User: The target is a zinc ribbon domain-containing protein from a virus, with this sequence: MKDIKETIKMDTHWANQYYKNRKNELDNYENDPYKEGRVRSQECKTCFYLRNGLAMQAFTEYECKHCKKGCMHHNSRTPKYCPDCSTDLKACQKCGAEMD

The starting design is a 94-residue minibinder: SRLRRYMRLYRGHFRENLDVVERNPAQYSPELARLFRRALRALDRMSPRQQRRALRALRRVDREWARAGGSDDEAVKERFQLRLLRRVLRIARQ

Structure prediction before any mutation:
């Protein structure tokens, strides 16, 4: 049985956490504190900081949208381009936007 | 081998998620980061027998996730990752 005041308190806590998490994401986007790792992963700031989240599901096949080669990705967050094409095109591996 | 390939793929998955957790410390529990770090070390040290057992456990959690229909809720995803990591670490101790 739930006390309504305790329910509201918990919901308020999670609402505040949501704000803090979104602020952290935007601050990271603006300041790019993990740039070295981000560029190594070939992800634009939008994908790396704002489309962030835990990946689920393992081993997903995908087709590179440039070279058309069949590839295997280690989770369900499959990229648009294979690593080689992403590097050559200077395009985000995940979404295809210009690397920033 | 197929086993080595799957272990390499899971290592990549754990590394990616660890990086997400480390750059978002307000969103995820500190335990999640600790368990990903431990699991990555454990994957490097597992015998082939442990690796086969870990693979079965990993696939079981994947099937549980699929049956639940997935979720965009980070808290739900975190709970599944914690369960997965605890199973891998239990196997690594055996």
């Amino acid at each position: 049985m739930k006390d309504i005041k305790e329910t509201i308190k918990m919901d308020t806590h999670w609402a505040n956490q949501y704000y803090k998490n979104r602020k952290n994401e935007l601050d990271n986007y603006e300041n790019d504190p993990y740039k070295e790792g981000r560029v190594r992963s070939q992800e634009c700031k939008t994908c790396f900081y704002l489309r962030n989240g835990l990946a689920m599901q393992a081993f997903t096949e995908y087709e590179c949208k440039h070279c058309k080669k069949g590839c295997m990705h280690h989770n369900s967050r499959t990229p648009k381009y294979c690593p080689d094409c992403s590097t050559d095109l200077k395009a985000c591996q995940k979404c295809g936007a210009e690397m920033d | 081998s197929r086993l080595r390939r799957y272990m390499r793929l899971y290592r990549g998955h754990f590394r990616e998620n660890l990086d997400v957790v480390e750059r978002n410390p307000a969103q995820y529990s500190p335990e999640l980061a600790r368990l990903f770090r431990r699991a990555l070390r454990a994957l490097d040290r597992m015998s082939p027998r442990q690796q086969r057992r870990a693979l079965r456990a990993l696939r079981r959690v994947d099937r549980e996730w699929a049956r639940a229909g997935g979720s965009d809720d980070e808290a739900v995803k975190e709970r599944f990752q914690l369960r997965l990591l605890r199973r891998v670490l239990r196997i690594a101790r055996q």

How does it sit on the target?

Model: All structures and binding effects here are computed, and none is measured. The binder's first helix runs along the target loop from N52 to F59 and also reaches target H74, N75 and R77. Binder Y28 and L32 meet target L54, while binder helices 3 and 4 gather around target M56. Residues belong to the binder unless I assign them to the target.

User: Should I prioritize D44->P when choosing which binders to make?

Model: Yes, predicted binding rises, and this becomes the incumbent, the best design so far and the base for the next step. Position 44, in helix 2, has no lasting contact with the target as either residue. Elsewhere, L55 and L58 gain contact with target F59, so the effect may be indirect.

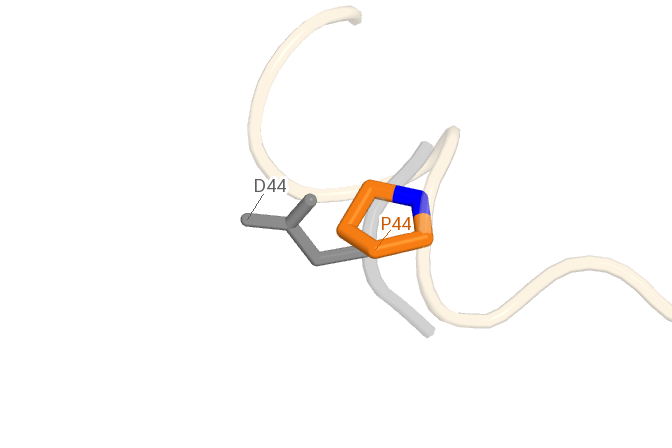
D44->P has no target residue near enough to draw; close-ups show old side chains in gray, new ones in orange and target residues in blue. Throughout, dashed lines are the polar contacts of just the one model drawn; the text counts only contacts that most of the models share.

User: Does the variant with Y28->L, W65->V and F80->L lose affinity for the target?

Model: Yes, predicted affinity falls sharply. Loop residue 28 still meets target L54, and residues 65 and 80, in helices 3 and 4, both meet target M56. Smaller aliphatic side chains may fill this space less well than rings, but no single mutation can be blamed.

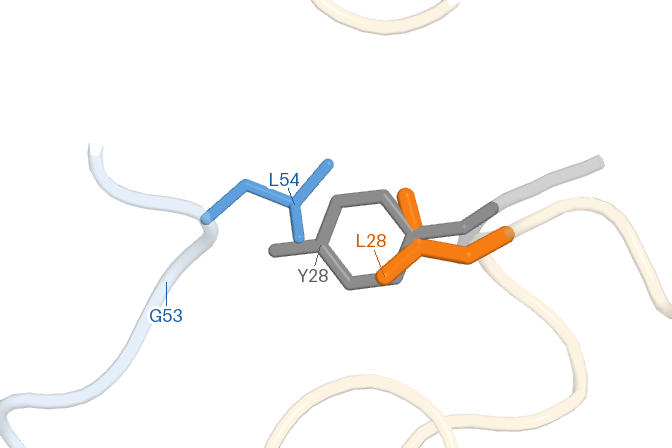
Y28->L beside target G53 and L54.

User: What is the expected binding outcome of Y10->D, L32->Y and W65->V?

Model: Binding is expected to be much weaker. Y10 in helix 1 rests against target F59, which aspartate only grazes, and neighboring L9 loses target F59, M72 and H74. Residue 32 keeps target L54, but V65 hardly reaches target M56. Lost hydrophobic cover is a plausible cause.

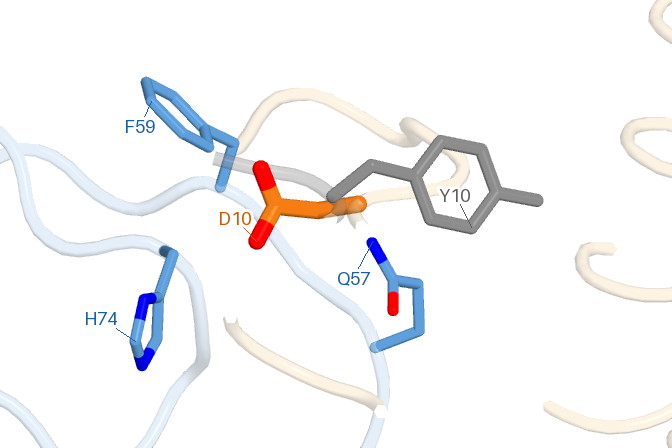
Y10->D with target Q57, F59 and H74.

User: Identify the impact of V20->N with N24->L on binding strength.

Model: Predicted strength drops steeply. V20 in helix 1 lies against target G53; asparagine adds hydrogen bonds to that backbone and target R51. Loop residue 24 trades its hydrogen bond to target N24 for contact with target N21 and E25. The new bonds may not repay the cost of burying a polar group.

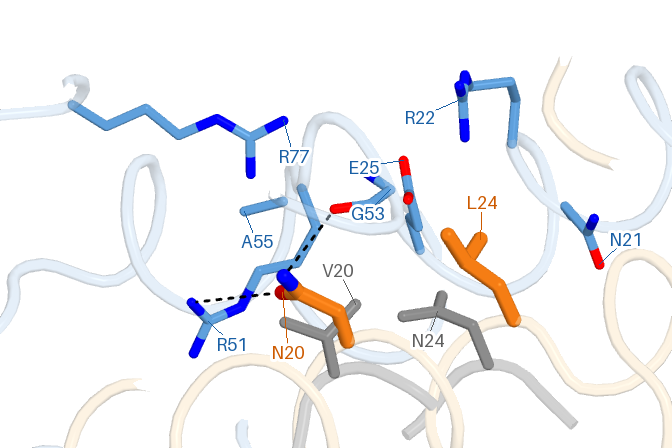
V20->N and N24->L among target N21, E25, R51 and G53.

User: Should I prioritize E74->I?

Model: No, predicted binding falls. E74 in helix 4 touches target G53 and hydrogen-bonds to the backbone of target L54. Isoleucine's side chain cannot form that bond and makes no lasting contact, which likely explains the loss.

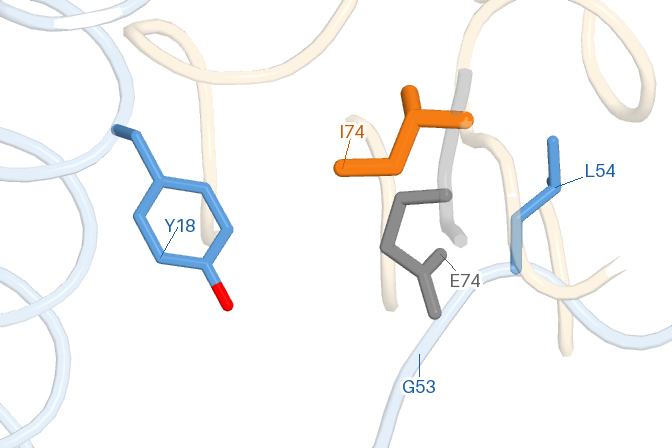
E74->I with target Y18, G53 and L54.

User: Does the variant with Y6->N and Q27->L lose affinity?

Model: No, it gains predicted affinity and becomes the incumbent. Residue 6 in helix 1 keeps its contact with target F59. In the loop, leucine retains glutamine's contact with target N21 and adds target Y18. Leucine against an aromatic ring is a plausible benefit, though this step does not separate the mutations.

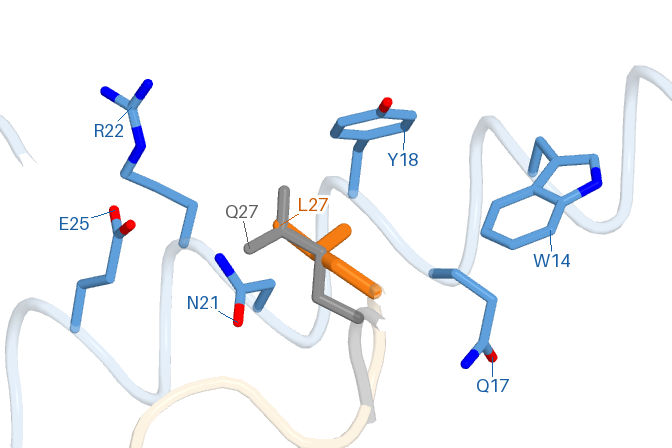
Q27->L with target residues including Y18 and N21.

User: What outcome is expected from W65->Y with L84->T?

Model: Binding is expected to diminish. Tyrosine meets target M56 as tryptophan does, but residue 84 in helix 4 loses its contact with target Q57, perhaps because threonine is shorter. Either mutation could be responsible on this evidence.

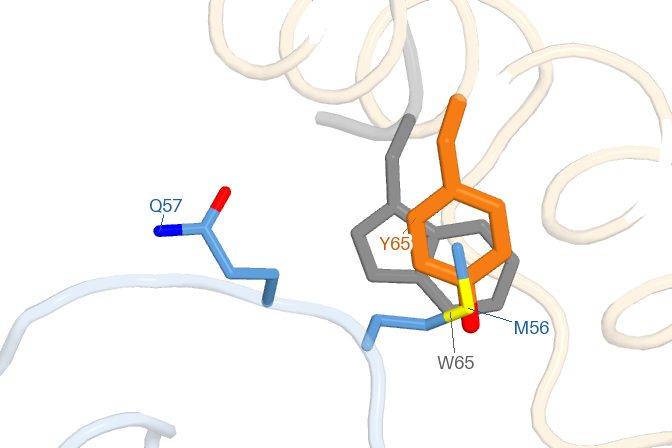
W65->Y beside target M56 and Q57.

User: Identify the impact of W65->Y alone.

Model: Predicted binding strength is essentially unaffected, and the incumbent keeps W65. Either ring lies against target M56. That points to L84->T, alone or in combination, as the source of the previous step's loss.

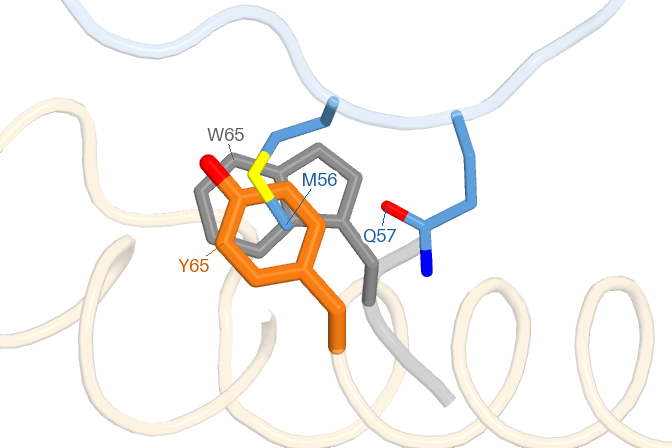
W65->Y with target M56 and Q57.

User: Is G12->I worth prioritizing?

Model: No, modelled binding falls. Glycine in helix 1 just brushes target H74. Isoleucine makes fuller contact, but L9 loses target M72 and E16 loses its salt bridges to target R77 and K94. The branched bulk may push its neighbors out of place.

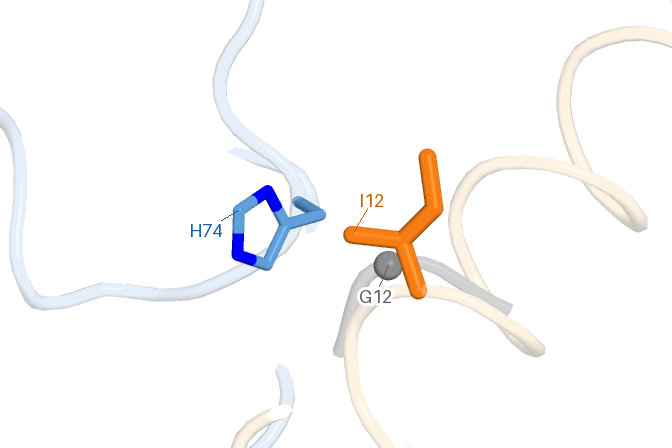
G12->I next to target H74.

User: Does the R23->V variant lose affinity?

Model: No, predicted affinity is about the same, and the incumbent stays. At the end of helix 1, valine keeps the backbone hydrogen bond to target N24 and contact with target Y34 and Y49. It gives up target F48, which D19 picks up. Arginine's charge appears dispensable.

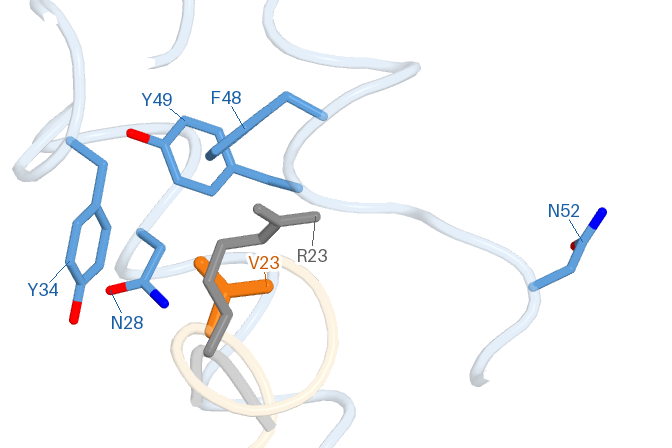
R23->V near target Y34, F48 and Y49.

User: What is the expected outcome of F36->Y with Q81->D?

Model: Weaker binding is expected. Residue 36 in helix 2 loses its faint contact with target L54. In helix 4, Q81 hydrogen-bonds to target Q57, whereas the shorter aspartate only skims target L54. L32 also loses target L54, so poorer cover there may contribute.

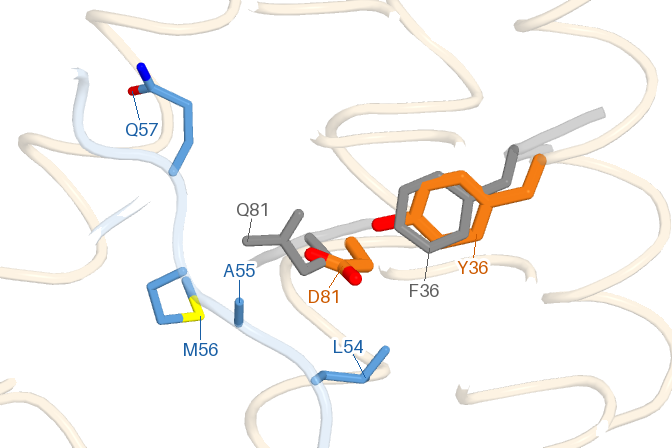
Q81->D and F36->Y around target L54, A55, M56 and Q57.

User: Identify the impact of G12->S on binding strength.

Model: Computed strength hardly changes, so glycine stays. Serine contacts target H74 as isoleucine does, suggesting there is room for a small side chain. The salt bridge from E16 to target R77 disappears here too, so its loss alone is unlikely to explain the isoleucine result.

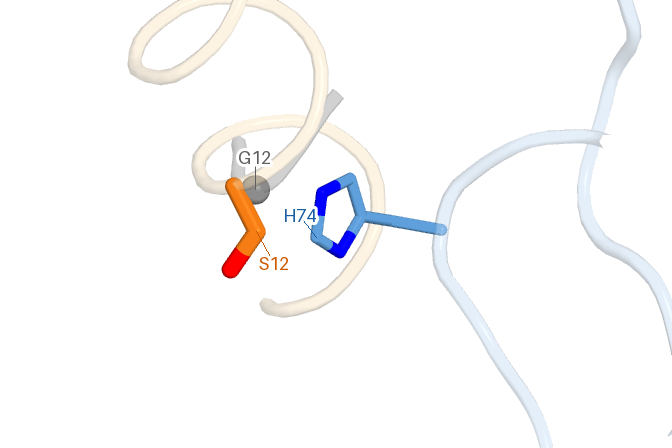
G12->S next to target H74.

User: Should I prioritize L32->K?

Model: No, predicted binding falls a long way. Leucine in helix 2 sits against target L54, which lysine scarcely reaches. Y28 also loses its hydrogen bond to that residue's backbone, and L55 and L58 lose target F59. A charged group probably suits this hydrophobic spot poorly.

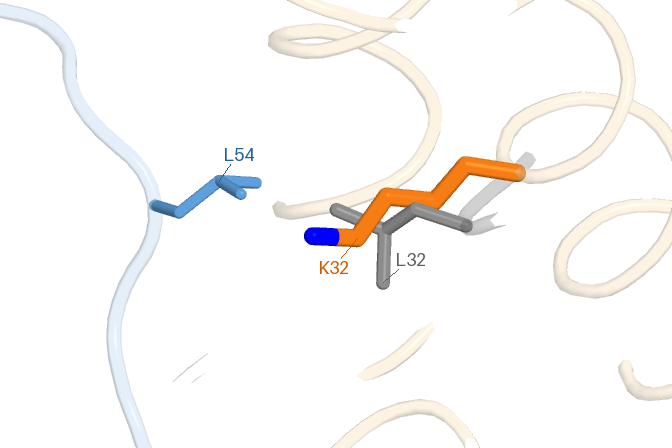
L32->K beside target L54.

User: Does the variant with H13->N, R23->V and D62->N lose affinity?

Model: No, predicted affinity rises, and all three mutations enter the incumbent. In helix 1, N13 keeps histidine's hydrogen bond to target N75, drops target M56 and adds a bond to the backbone of target A55. In helix 3, residue 62 goes from touching target A58 to bonding with the backbone of target Q57. V23 stays against target Y34, F48 and Y49. Since R23->V alone is neutral, the gain probably involves one or both asparagines, whose amides suit exposed backbone.

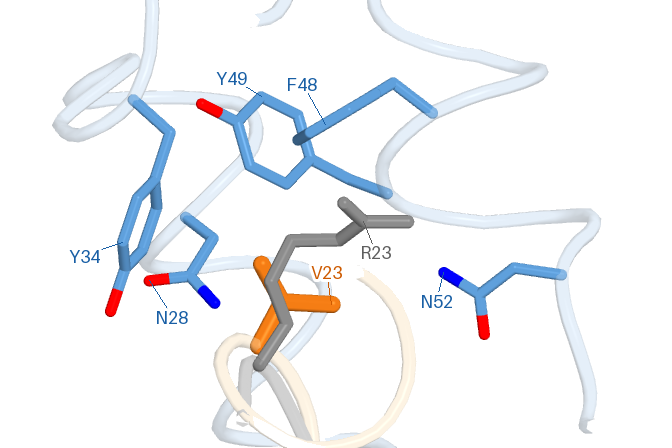
R23->V with target N28, Y34, F48, Y49 and N52.

User: What is the expected binding outcome of N24->R?

Model: Binding is expected to weaken. The loop asparagine hydrogen-bonds to target N21 and N52; arginine instead forms a salt bridge with target E25 and bonds to the backbone of target N52. Nearby, the backbone bonds from E22 to target Y34 and from A26 to target Q17 vanish, suggesting that the long side chain unsettles the local fit.

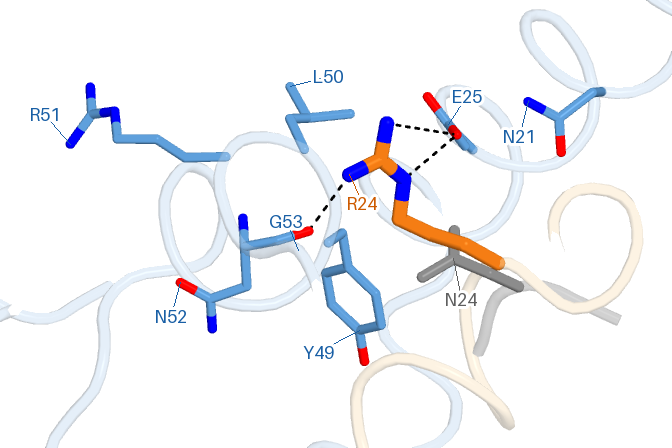
N24->R with target residues including N21, E25 and N52.

User: Identify the impact of N17->H.

Model: Predicted binding strength decreases greatly. Histidine, in helix 1, keeps asparagine's contact with target L54 and its bond to the backbone of target A55. However, N13 loses its own bond there and V20 loses target L54. The ring may crowd a closely fitted site.

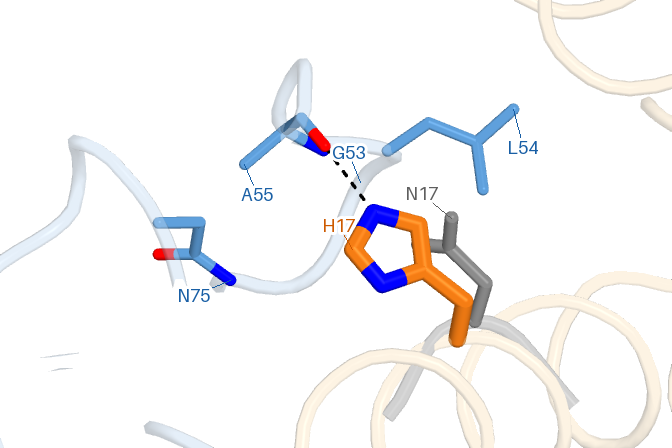
N17->H amid target G53, L54, A55 and N75.

User: Should I prioritize the combination of N17->L, N24->K and E74->L?

Model: No, predicted binding falls. L17 still touches target L54 but lacks the bond to target A55. K24 trades target N21 for a salt bridge with target E25, and L74 leaves the backbone of target L54 for target W14. Lost hydrogen bonds are a likely cost, though each mutation's share is unknown.

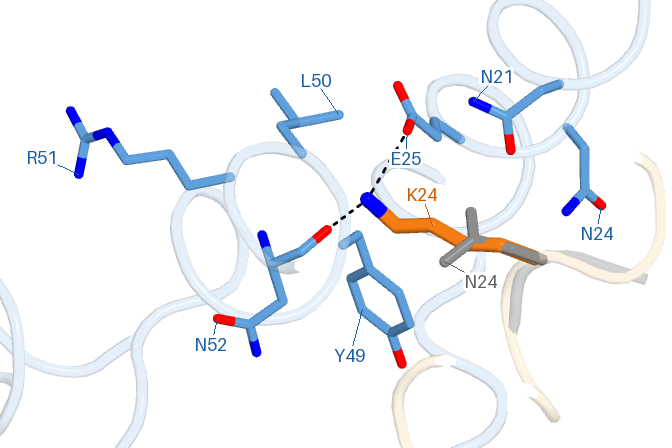
N24->K near target N21, E25 and N52.

User: Does the variant with N13->H, L27->Q and W65->Y lose affinity?

Model: Yes, it is predicted to. H13 bonds to target Q57 in place of target A55 and N75, Q27 loses target Y18, and Y65 keeps target M56. As W65->Y is neutral on an earlier incumbent, one or both reversions are the likelier cause.

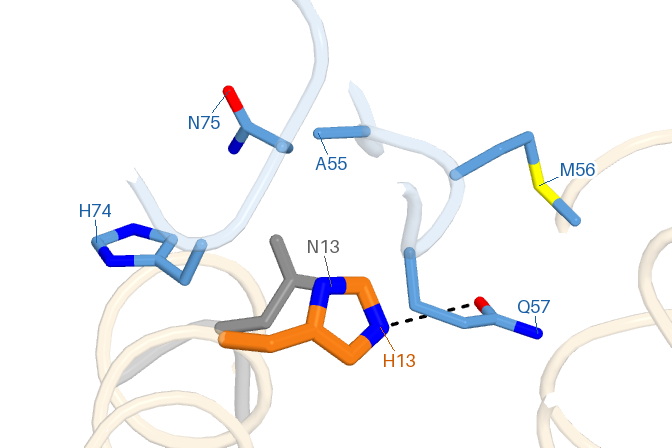
N13->H with target A55, M56, Q57, H74 and N75.

User: What outcome is expected from L27->F with L55->E?

Model: Diminished binding is expected. Phenylalanine meets target Y18 and N21 as leucine does, while residue 55 in helix 3 loses target F59. Glutamate is a poor partner for that hydrophobic ring, although the extra bulk at 27 could also matter. The incumbent stays.

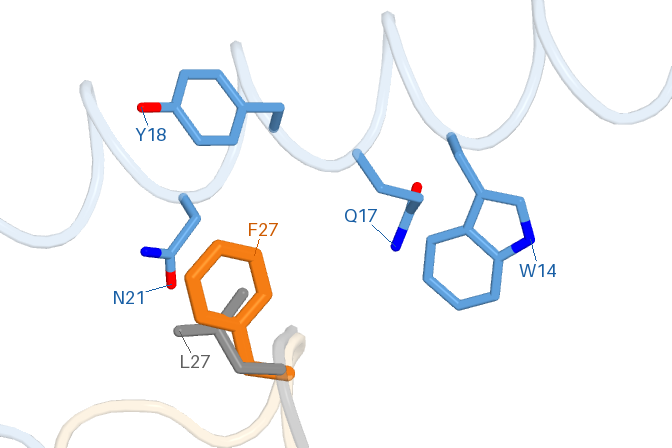
L27->F with target W14, Q17, Y18 and N21.

User: Which design is best overall?

Model: The incumbent carrying Y6->N, H13->N, R23->V, Q27->L, D44->P and D62->N, which is predicted to bind far better than the start. Its sequence is: SRLRRNMRLYRGNFRENLDVVEVNPALYSPELARLFRRALRALPRMSPRQQRRALRALRRVNREWARAGGSDDEAVKERFQLRLLRRVLRIARQ

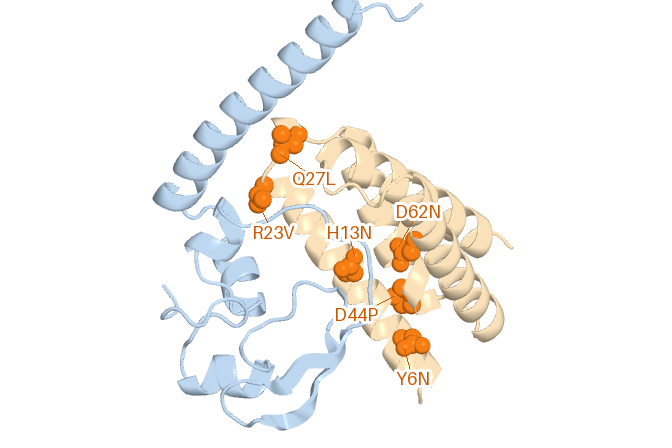
The final complex, with the target in pale blue, the binder in pale orange and side chains that differ from the start as orange spheres.

User: What does this target want from a binder?

Model: The predictions favor hydrophobic cover for the side chains of the target's loop: Y28 and L32 on target L54, tryptophan or tyrosine at 65 on target M56, and L9, L55 and L58 on target F59. They also favor polar partners for that loop's backbone, with asparagine at 13, 17 and 62 and glutamate at 74. Around this core, the best model places valines at 20 and 23, asparagine at 24, leucine at 27 against target Y18, and E16 against target R77 and K94. Single mutations support the preferences at 17, 24, 32 and 74; most others rest on combined mutations or modelled contacts.

The predictions argue against bulk at 12 or 17, lysine at 32, a hydrophobic residue at 74, and shrinking the aromatic residues at 28, 65 and 80 together. They also disfavor a long basic side chain at 24, even when it gains a salt bridge.